# Exploring an antibody interface with a DUF2147 protein

The target is a DUF2147 domain-containing protein from a Lentisphaerota bacterium: MMVLLAVAFGALPVWAGPKWKNLGDFTADGQAKEIAVGREISEIAIDVKEGSVIINTLWVREGAAKTEYTVGKRMNKGDATHFIKLGGKRMVTGFRISDGARGRYRVSVK

The starting binder is an antibody Fv: VH: EVQLQQSGTVLARPGTSVKMSCKASGYTFTIDITHWVKQRPGQGLEWIGSIVASFGLINYKQKFKGKAKLTAVTSASTAYMEVNSLTNEDSAVYYCTRGWEFGGMEYWGQGTLVTVSA VL: DIQMTQTTSSLSASLGDRVTIGCRASQDIKGELNWYQQKPDGAVRLLIYYNSKLHSGVPSRFSGSGSGTHFSLTISNLEQEDIGTYFCHQDPSTSWTFGSGTKLEIK

Predicted structure:
Amino acid sequence: MMVLLAVAFGALPVWAGPKWKNLGDFTADGQAKEIAVGREISEIAIDVKEGSVIINTLWVREGAAKTEYTVGKRMNKGDATHFIKLGGKRMVTGFRISDGARGRYRVSVK
Amino acid sequence: EVQLQQSGTVLARPGTSVKMSCKASGYTFTIDITHWVKQRPGQGLEWIGSIVASFGLINYKQKFKGKAKLTAVTSASTAYMEVNSLTNEDSAVYYCTRGWEFGGMEYWGQGTLVTVSA
Amino acid sequence: DIQMTQTTSSLSASLGDRVTIGCRASQDIKGELNWYQQKPDGAVRLLIYYNSKLHSGVPSRFSGSGSGTHFSLTISNLEQEDIGTYFCHQDPSTSWTFGSGTKLEIK
Repeated sequence: MMVLLAVAFGALPVWAGPKWKNLGDFTADGQAKEIAVGREISEIAIDVKEGSVIINTLWVREGAAKTEYTVGKRMNKGDATHFIKLGGKRMVTGFRISDGARGRYRVSVK
Repeated sequence: EVQLQQSGTVLARPGTSVKMSCKASGYTFTIDITHWVKQRPGQGLEWIGSIVASFGLINYKQKFKGKAKLTAVTSASTAYMEVNSLTNEDSAVYYCTRGWEFGGMEYWGQGTLVTVSA
Repeated sequence: DIQMTQTTSSLSASLGDRVTIGCRASQDIKGELNWYQQKPDGAVRLLIYYNSKLHSGVPSRFSGSGSGTHFSLTISNLEQEDIGTYFCHQDPSTSWTFGSGTKLEIK
């Protein structure tokens, strides 16, 4: 039995695209977050779960290769998801994230 | 306890090649990076390159492209480096290292001494 | 490539001293700086990663600080086992570069 509100909740696309993988929820306490990935991905999503979050920089590693993404953005609960597109599928080994403002955020990949 | 065991001392002639090994024990050969580092007598440390065996990701310092070849056998937890066209400048201690790429080179092997002489 | 400069090639100090070893990068490396110790027998270990994070099992008398292009390793209360050569190392891009090293001797 499907509730009518579930359909109106901005249902995800029904097509068989890649699914988002949740890499965890983090407190933006100003301590750098170092997240193991170990998979092929093409996109990163950052969602604020509580309060306000500042994301300064996100570093993406493909082994010894490292790419810097400057976000430089304050985000609040209820704001749109912030996406980082990698320009195709990349074998990402890990992230480092510099944050602040003490809110909580979720990092997901596809 | 994680240990990296490197192959023994090599005495080599100019123009030949050497292949050295680095076997990890107490540690799963995972997404961690294996680095190779060169140290000539009385000199500092020089990064050669790295391999993430599980994903086939290999990076070389520009000067070592075509000079060094990195490979690995994940099932044996062993990484290899081959150095070709040996000259006296290749005489050095070669270290292998393992670690999480944002956590630095956490574990170091004992080094392999390579001496190249006519 | 980013060049890492350790101007002081050797230091002598007494047991119990506070010692500071400097490292300078040719451009802003945004704290992507590690410190390594090489013992006289050749053994190398990681001390500090990401500028100031202490590696597991390293005594708290070791600390790292700095920003931008200037970085320091500080050893408080110097002990005999601290003899060795200290290397800074950066990893902000595809070319990993070590400093030339600072040899620490104890009187």

The site consists mainly of target strands bearing Glu34, Ala36 and Gly38, Trp59 to Glu62, Ala65, Lys66 and Glu68, and Met91 and Thr93 to Arg96, together with a loop at Gly63 and Ala64. The starting heavy chain covers most of this surface, while the light chain meets mainly its charged side. Numbering is sequential along each chain.

The structures here are computed rather than measured, so read every effect on binding as a prediction. Each variant is built from, and compared with, the best design so far, called the reference.

## 1. Light-chain Thr94→Lys

This CDR-L3 change leaves predicted affinity about the same. Threonine rests against target Ala65, whereas lysine finds no lasting partner, suggesting that the contact contributes little. The starting design remains the reference.

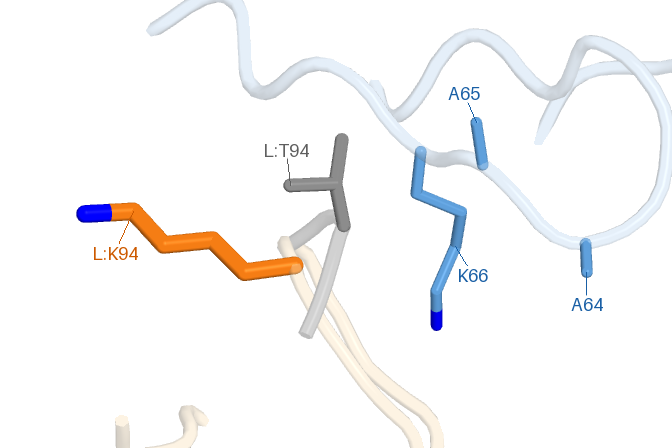
Light-chain Thr94→Lys, with the old side chain in gray, the new one in orange, and target Ala64, Ala65 and Lys66 in blue. The close-ups each come from a single predicted structure, whose polar contacts are dashed; the description keeps to bonds found in a majority of the models.

## 2. Heavy-chain Ile31→Gln

The variant underperforms sharply in silico and is set aside. In CDR-H1, isoleucine lies over target Ala36 and Gly38; with glutamine, no reliable binding arrangement emerges. These small residues offer a polar amide no side-chain partner, so a hydrocarbon probably suits the patch better.

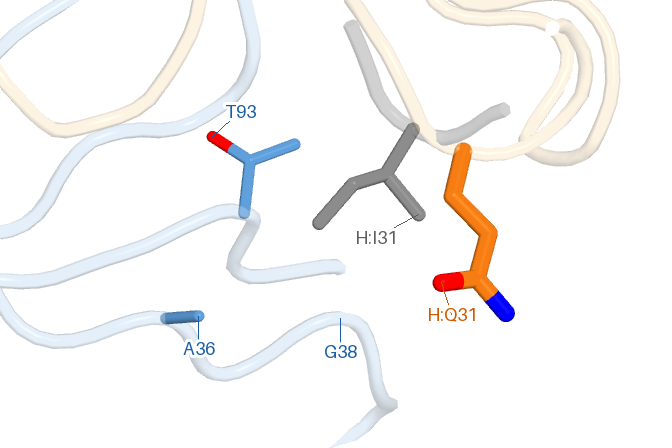
Heavy-chain Ile31→Gln beside target Ala36, Gly38 and Thr93.

## 3. Heavy-chain Asn59→Asp

Predicted binding is essentially unchanged, and asparagine stays. Either residue at this CDR-H2 position touches target Ala64 and hydrogen-bonds to its backbone, which may explain the tolerance. Elsewhere, heavy-chain Glu101 loses its hydrogen bonds to target Thr93 and Gly94 but gains packing against Gly94, with no evident net cost.

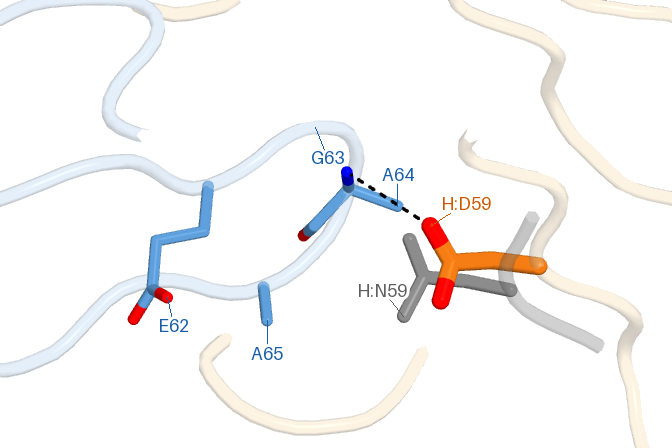
Heavy-chain Asn59→Asp with target Glu62 through Ala65.

## 4. Light-chain Glu32→Val

Predicted affinity decreases steeply, so the change is dropped. This CDR-L1 glutamate forms salt bridges with target Lys66 and Arg96. Valine cannot balance their positive charge, a likely reason for the loss, although the variant's own contacts are too uncertain to read.

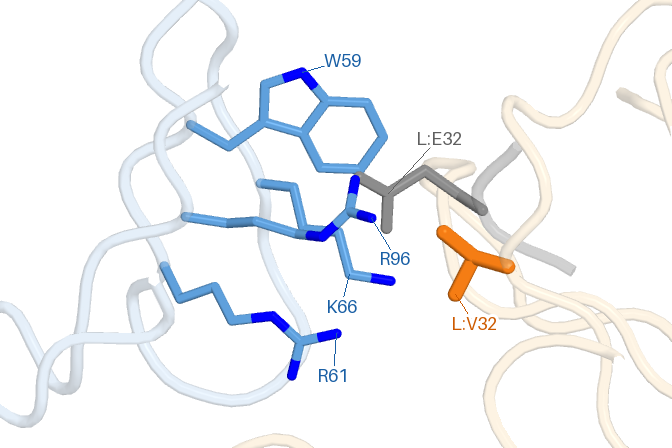
Light-chain Glu32→Val among target Trp59, Arg61, Lys66 and Arg96.

## 5. Heavy-chain Ile33→Asp

This CDR-H1 change is predicted to diminish binding greatly and is not kept. Isoleucine sits against target Gly63, while the aspartate variant cannot be placed with confidence. Shielding a carboxylate from water is costly, and glycine offers no opposite charge, so the mismatch plausibly lies there.

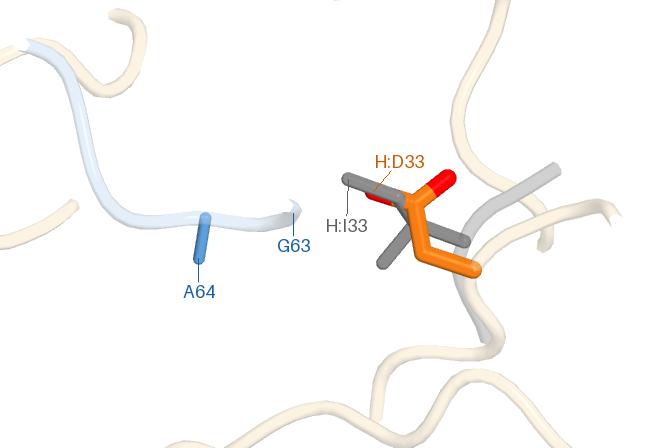
Heavy-chain Ile33→Asp, overlaid on the reference pose, with target Gly63 and Ala64.

## 6. Heavy-chain Leu57→Thr

Threonine underperforms in silico, leaving the reference as it is. The CDR-H2 leucine leans on target Glu62 and Met91. The variant's placement is uncertain, but a shorter, more polar side chain would be expected to cover their nonpolar portions less well.

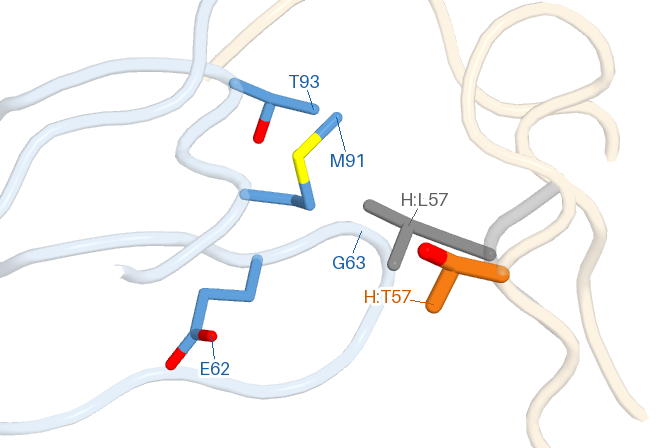
Heavy-chain Leu57→Thr near target Glu62, Gly63, Met91 and Thr93.

## 7. Heavy-chain Phe102→Trp

Predicted affinity increases, and this variant becomes the reference. The CDR-H3 phenylalanine nestles among target Glu34, Trp59, Arg61, Gly94, Phe95 and Arg96. Tryptophan keeps those neighbors, reaches target Lys66 and adds a hydrogen bond to the Phe95 backbone.

Its larger ring carries an NH donor that phenylalanine lacks. The extra reach and bonding appear to outweigh packing lost elsewhere, including that of heavy-chain Ile31 against target Gly38.

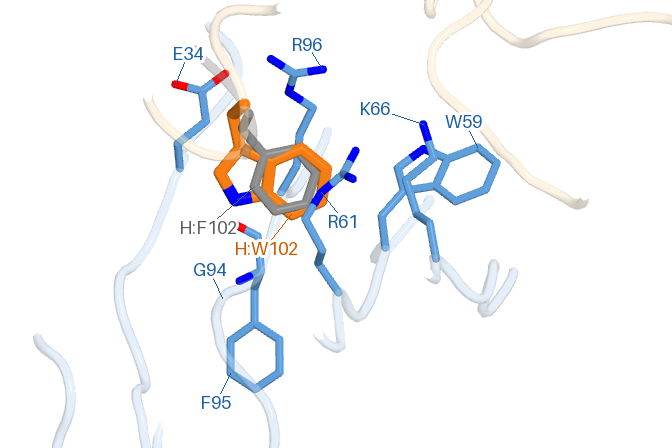
Heavy-chain Phe102→Trp amid target Glu34, Trp59, Arg61, Lys66 and Gly94 through Arg96.

## 8. Heavy-chain Phe55→Pro

A large decrease in predicted affinity rules this variant out. The CDR-H2 phenylalanine covers target Gly38, Met91 and Thr93, whereas proline yields no dependable model of the complex. Proline both removes the broad ring and restricts the backbone, and either effect could be responsible.

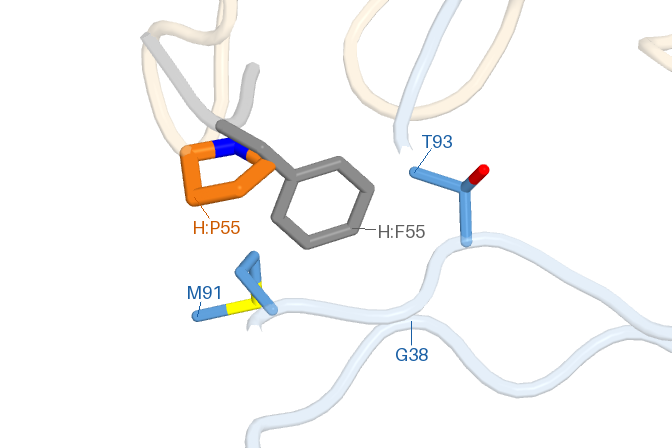
Heavy-chain Phe55→Pro with target Gly38, Met91 and Thr93.

## 9. Heavy-chain Ser50→Arg and Asn59→Asp

Together, these CDR-H2 changes underperform badly in silico, and neither is kept. Ser50 only grazes target Ala64, and Asn59 bonds to its backbone; the variant has no trustworthy pose. Aspartate alone is tolerated in variant 3, so suspicion falls on the bulky arginine crowding the target loop. Arginine is not tested alone, however, and the reference has since changed.

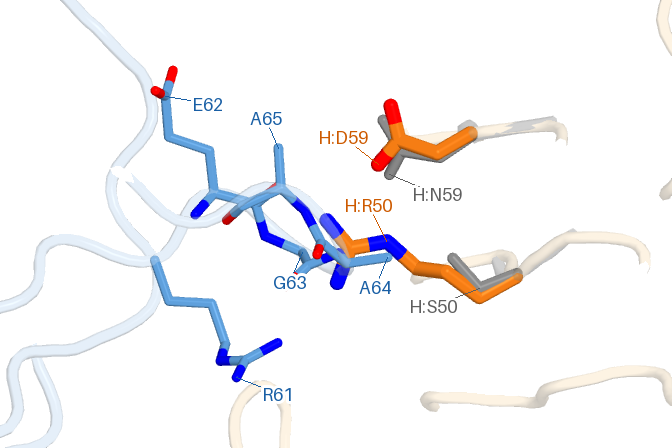
Heavy-chain Ser50→Arg and Asn59→Asp, overlaid on the reference pose, with target Arg61 through Ala65.

## 10. Light-chain Tyr50→Gln and Lys53→His

This CDR-L2 pair roughly matches the reference in silico and is not adopted. Tyrosine's packing against target Ala32 and Arg96 gives way to glancing contact with Glu34 and Arg96, and histidine drops lysine's salt bridge to target Glu34. Heavy-chain Trp102 also loses hydrogen bonds, while heavy-chain Trp47 regains contact with target Ala64. The contacts do not readily explain so even a result.

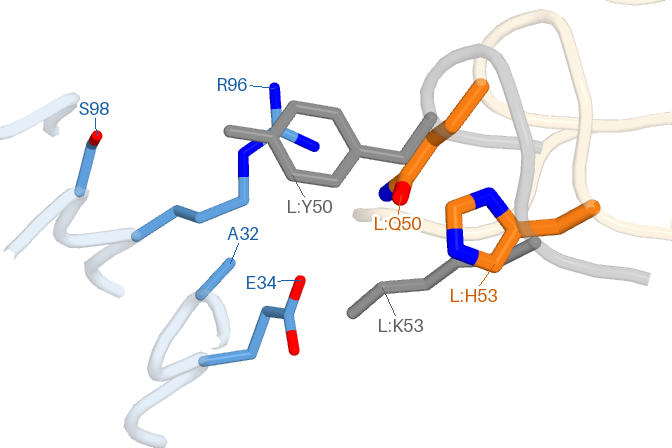
Light-chain Tyr50→Gln and Lys53→His near target Ala32, Glu34, Arg96 and Ser98.

## 11. Heavy-chain Val52→Ile and light-chain Tyr50→Asn

The combination is predicted to diminish binding severely and is discarded. In the reference, the CDR-H2 valine brushes target Gly63 and the tyrosine meets target Ala32 and Arg96; neither replacement can be located reliably. Tyrosine is expendable in variant 10, so its absence alone seems an insufficient cause. Isoleucine may crowd the loop, or asparagine may fit poorly.

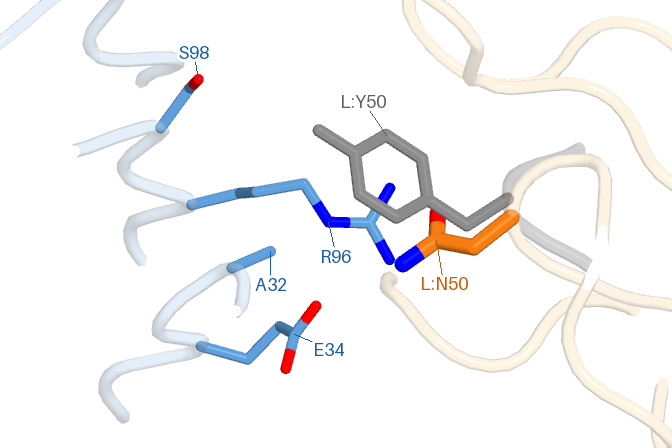
Light-chain Tyr50→Asn, overlaid on the reference pose, with target Ala32, Glu34, Arg96 and Ser98.

## 12. Heavy-chain Glu101→Gln

Glutamine outperforms glutamate in silico and joins heavy-chain Trp102 in the reference. This CDR-H3 residue retains its packing and hydrogen bonding with target Arg61 and Thr93, and gains hydrogen bonds to the backbone of target Thr93 and Gly94.

An amide can donate to backbone carbonyls, which a charged carboxylate cannot, and that may underlie the gain. Neighbors adjust too: heavy-chain Trp100 trades packing for a hydrogen bond with target Glu34, while heavy-chain Trp102 loses its backbone bond to target Arg96.

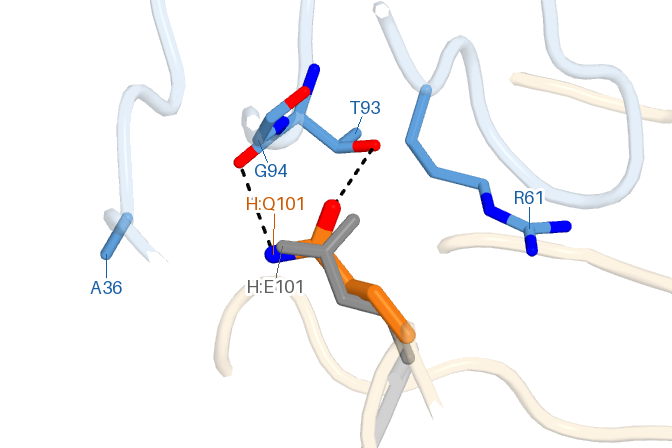
Heavy-chain Glu101→Gln beside target Ala36, Arg61, Thr93 and Gly94.

## 13. Heavy-chain Phe55→Leu

Predicted affinity holds about steady, so phenylalanine remains. Leucine preserves the ring's contacts with target Gly38 and Met91 and also reaches Thr93. Set beside the proline result, this suggests that the position needs hydrophobic bulk on an accommodating backbone, but not necessarily an aromatic ring.

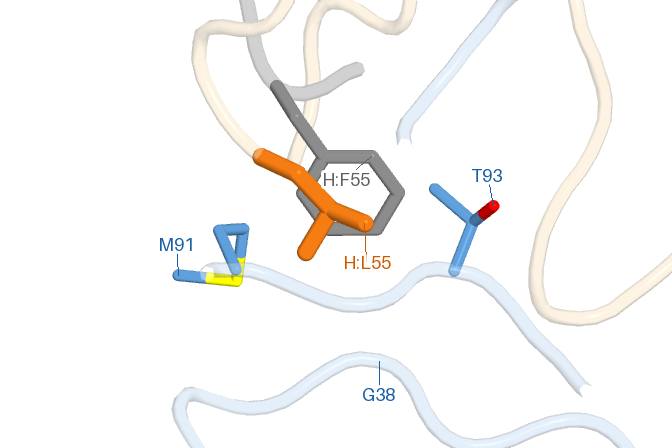
Heavy-chain Phe55→Leu with target Gly38, Met91 and Thr93.

## 14. Heavy-chain Phe55→Arg and light-chain Ser93→Ile

With both changes, predicted affinity decreases, and the reference stands. Arginine still contacts target Gly38 and Met91 and adds a hydrogen bond to the Gly38 backbone. In CDR-L3, serine skims target Ala65 and Lys66, whereas isoleucine rests on target Trp59.

New contacts need not mean tighter predicted binding. A charge beside methionine may be costly, as may the lost bond between heavy-chain Trp100 and target Glu34, but neither change can be singled out.

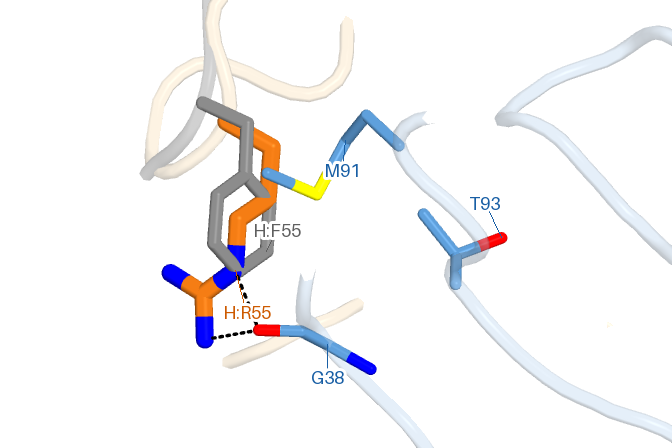
Heavy-chain Phe55→Arg near target Gly38, Met91 and Thr93.

## 15. Heavy-chain Ile31→Leu and Ile33→Leu

These CDR-H1 changes are predicted to boost binding, and both enter the reference. Position 31 extends its contact from target Ala36 to include Gly38, and position 33 from target Gly63 to include Ala64. Light-chain Tyr50 also gains a hydrogen bond to target Arg96.

Unlike the glutamine and aspartate tried here earlier, leucine stays hydrophobic while moving the branch point away from the backbone. That shape probably fits these small target residues better, though the credit belongs to the pair.

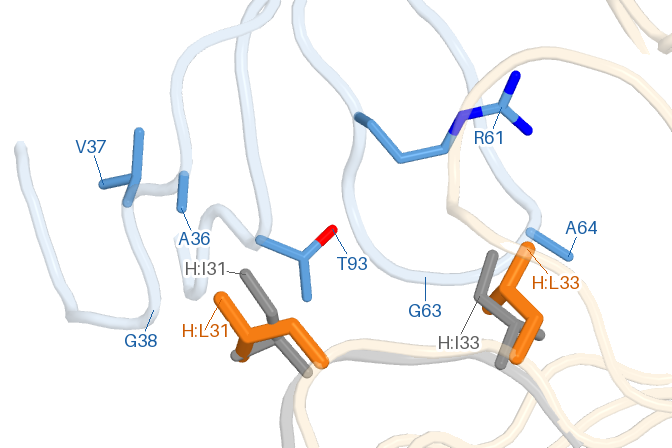
Heavy-chain Ile31→Leu and Ile33→Leu with target Ala36 through Gly38, Gly63 and Ala64.

## 16. Heavy-chain Thr30→Ile and light-chain Pro92→Lys

The variant underperforms in silico and is not carried forward. Neither residue at heavy-chain position 30 in CDR-H1 engages the target consistently. The CDR-L3 proline scarcely meets target Ala64 and Lys66, while lysine forms a salt bridge with target Glu68.

However, hydrogen bonds disappear between heavy-chain Trp100 and target Glu34, heavy-chain Gln101 and target Gly94, and light-chain Tyr50 and target Arg96. These losses may outweigh the new bridge.

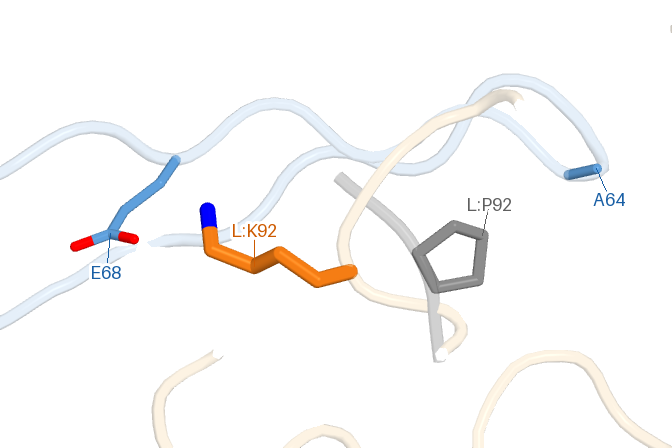
Light-chain Pro92→Lys beside target Ala64 and Glu68.

## 17. Heavy-chain Gly103→Arg

This CDR-H3 change has little effect on predicted binding and is left out. Glycine makes no persistent contact, whereas arginine forms a salt bridge with target Glu34. The gain may be cancelled as heavy-chain Trp100 loses its bond to that same glutamate and heavy-chain Gln101 loses its bond to the target Thr93 side chain.

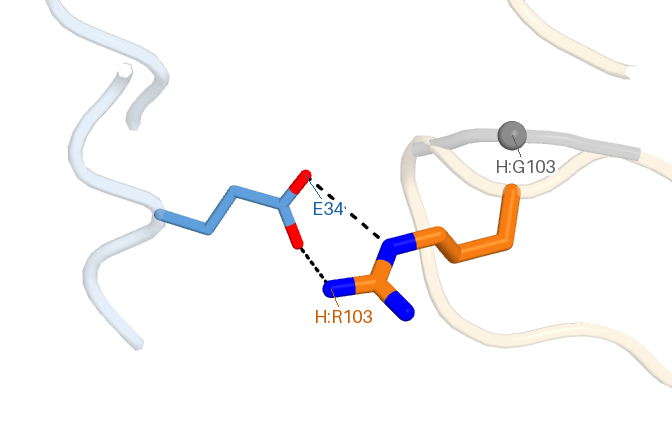
Heavy-chain Gly103→Arg with target Glu34.

## The resulting design

The best design overall is variant 15: VH: EVQLQQSGTVLARPGTSVKMSCKASGYTFTLDLTHWVKQRPGQGLEWIGSIVASFGLINYKQKFKGKAKLTAVTSASTAYMEVNSLTNEDSAVYYCTRGWQWGGMEYWGQGTLVTVSA VL: DIQMTQTTSSLSASLGDRVTIGCRASQDIKGELNWYQQKPDGAVRLLIYYNSKLHSGVPSRFSGSGSGTHFSLTISNLEQEDIGTYFCHQDPSTSWTFGSGTKLEIK

It carries heavy-chain Ile31→Leu, Ile33→Leu, Glu101→Gln and Phe102→Trp, with the light chain unchanged. It far outperforms the starting design in silico, although its modeled interface is only moderately confident.

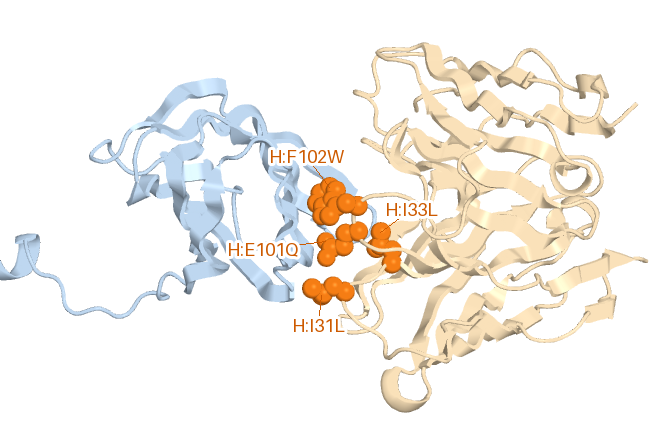
The final complex, with the target in pale blue, the binder in pale orange and side chains that differ from the start as orange spheres.

## What this target wants from a binder

In CDR-H3, the predictions favor side chains that combine packing with hydrogen bonds to the target backbone: tryptophan at heavy-chain 102, among target Trp59, Arg61, Phe95 and Arg96, and glutamine at heavy-chain 101, beside target Thr93 and Gly94.

Around these, they favor hydrophobic heavy-chain residues: leucines together at 31 and 33 over the target's alanines and glycines, phenylalanine or leucine at 55 against target Met91, and leucine at 57. Heavy-chain 59 accepts asparagine or aspartate at the target Ala64 backbone. Glutamate is favored at light-chain 32, facing target Lys66. Light-chain Asp91 also pairs with target Arg61 and Lys66, though its importance is untested.

The predictions argue against polar replacements at heavy-chain 31, 33 and 57, proline at heavy-chain 55, loss of the acid at light-chain 32 and, less certainly, added bulk beside the target's Gly63–Ala64 loop. They show no benefit from new salt bridges that come at the expense of existing hydrogen bonds.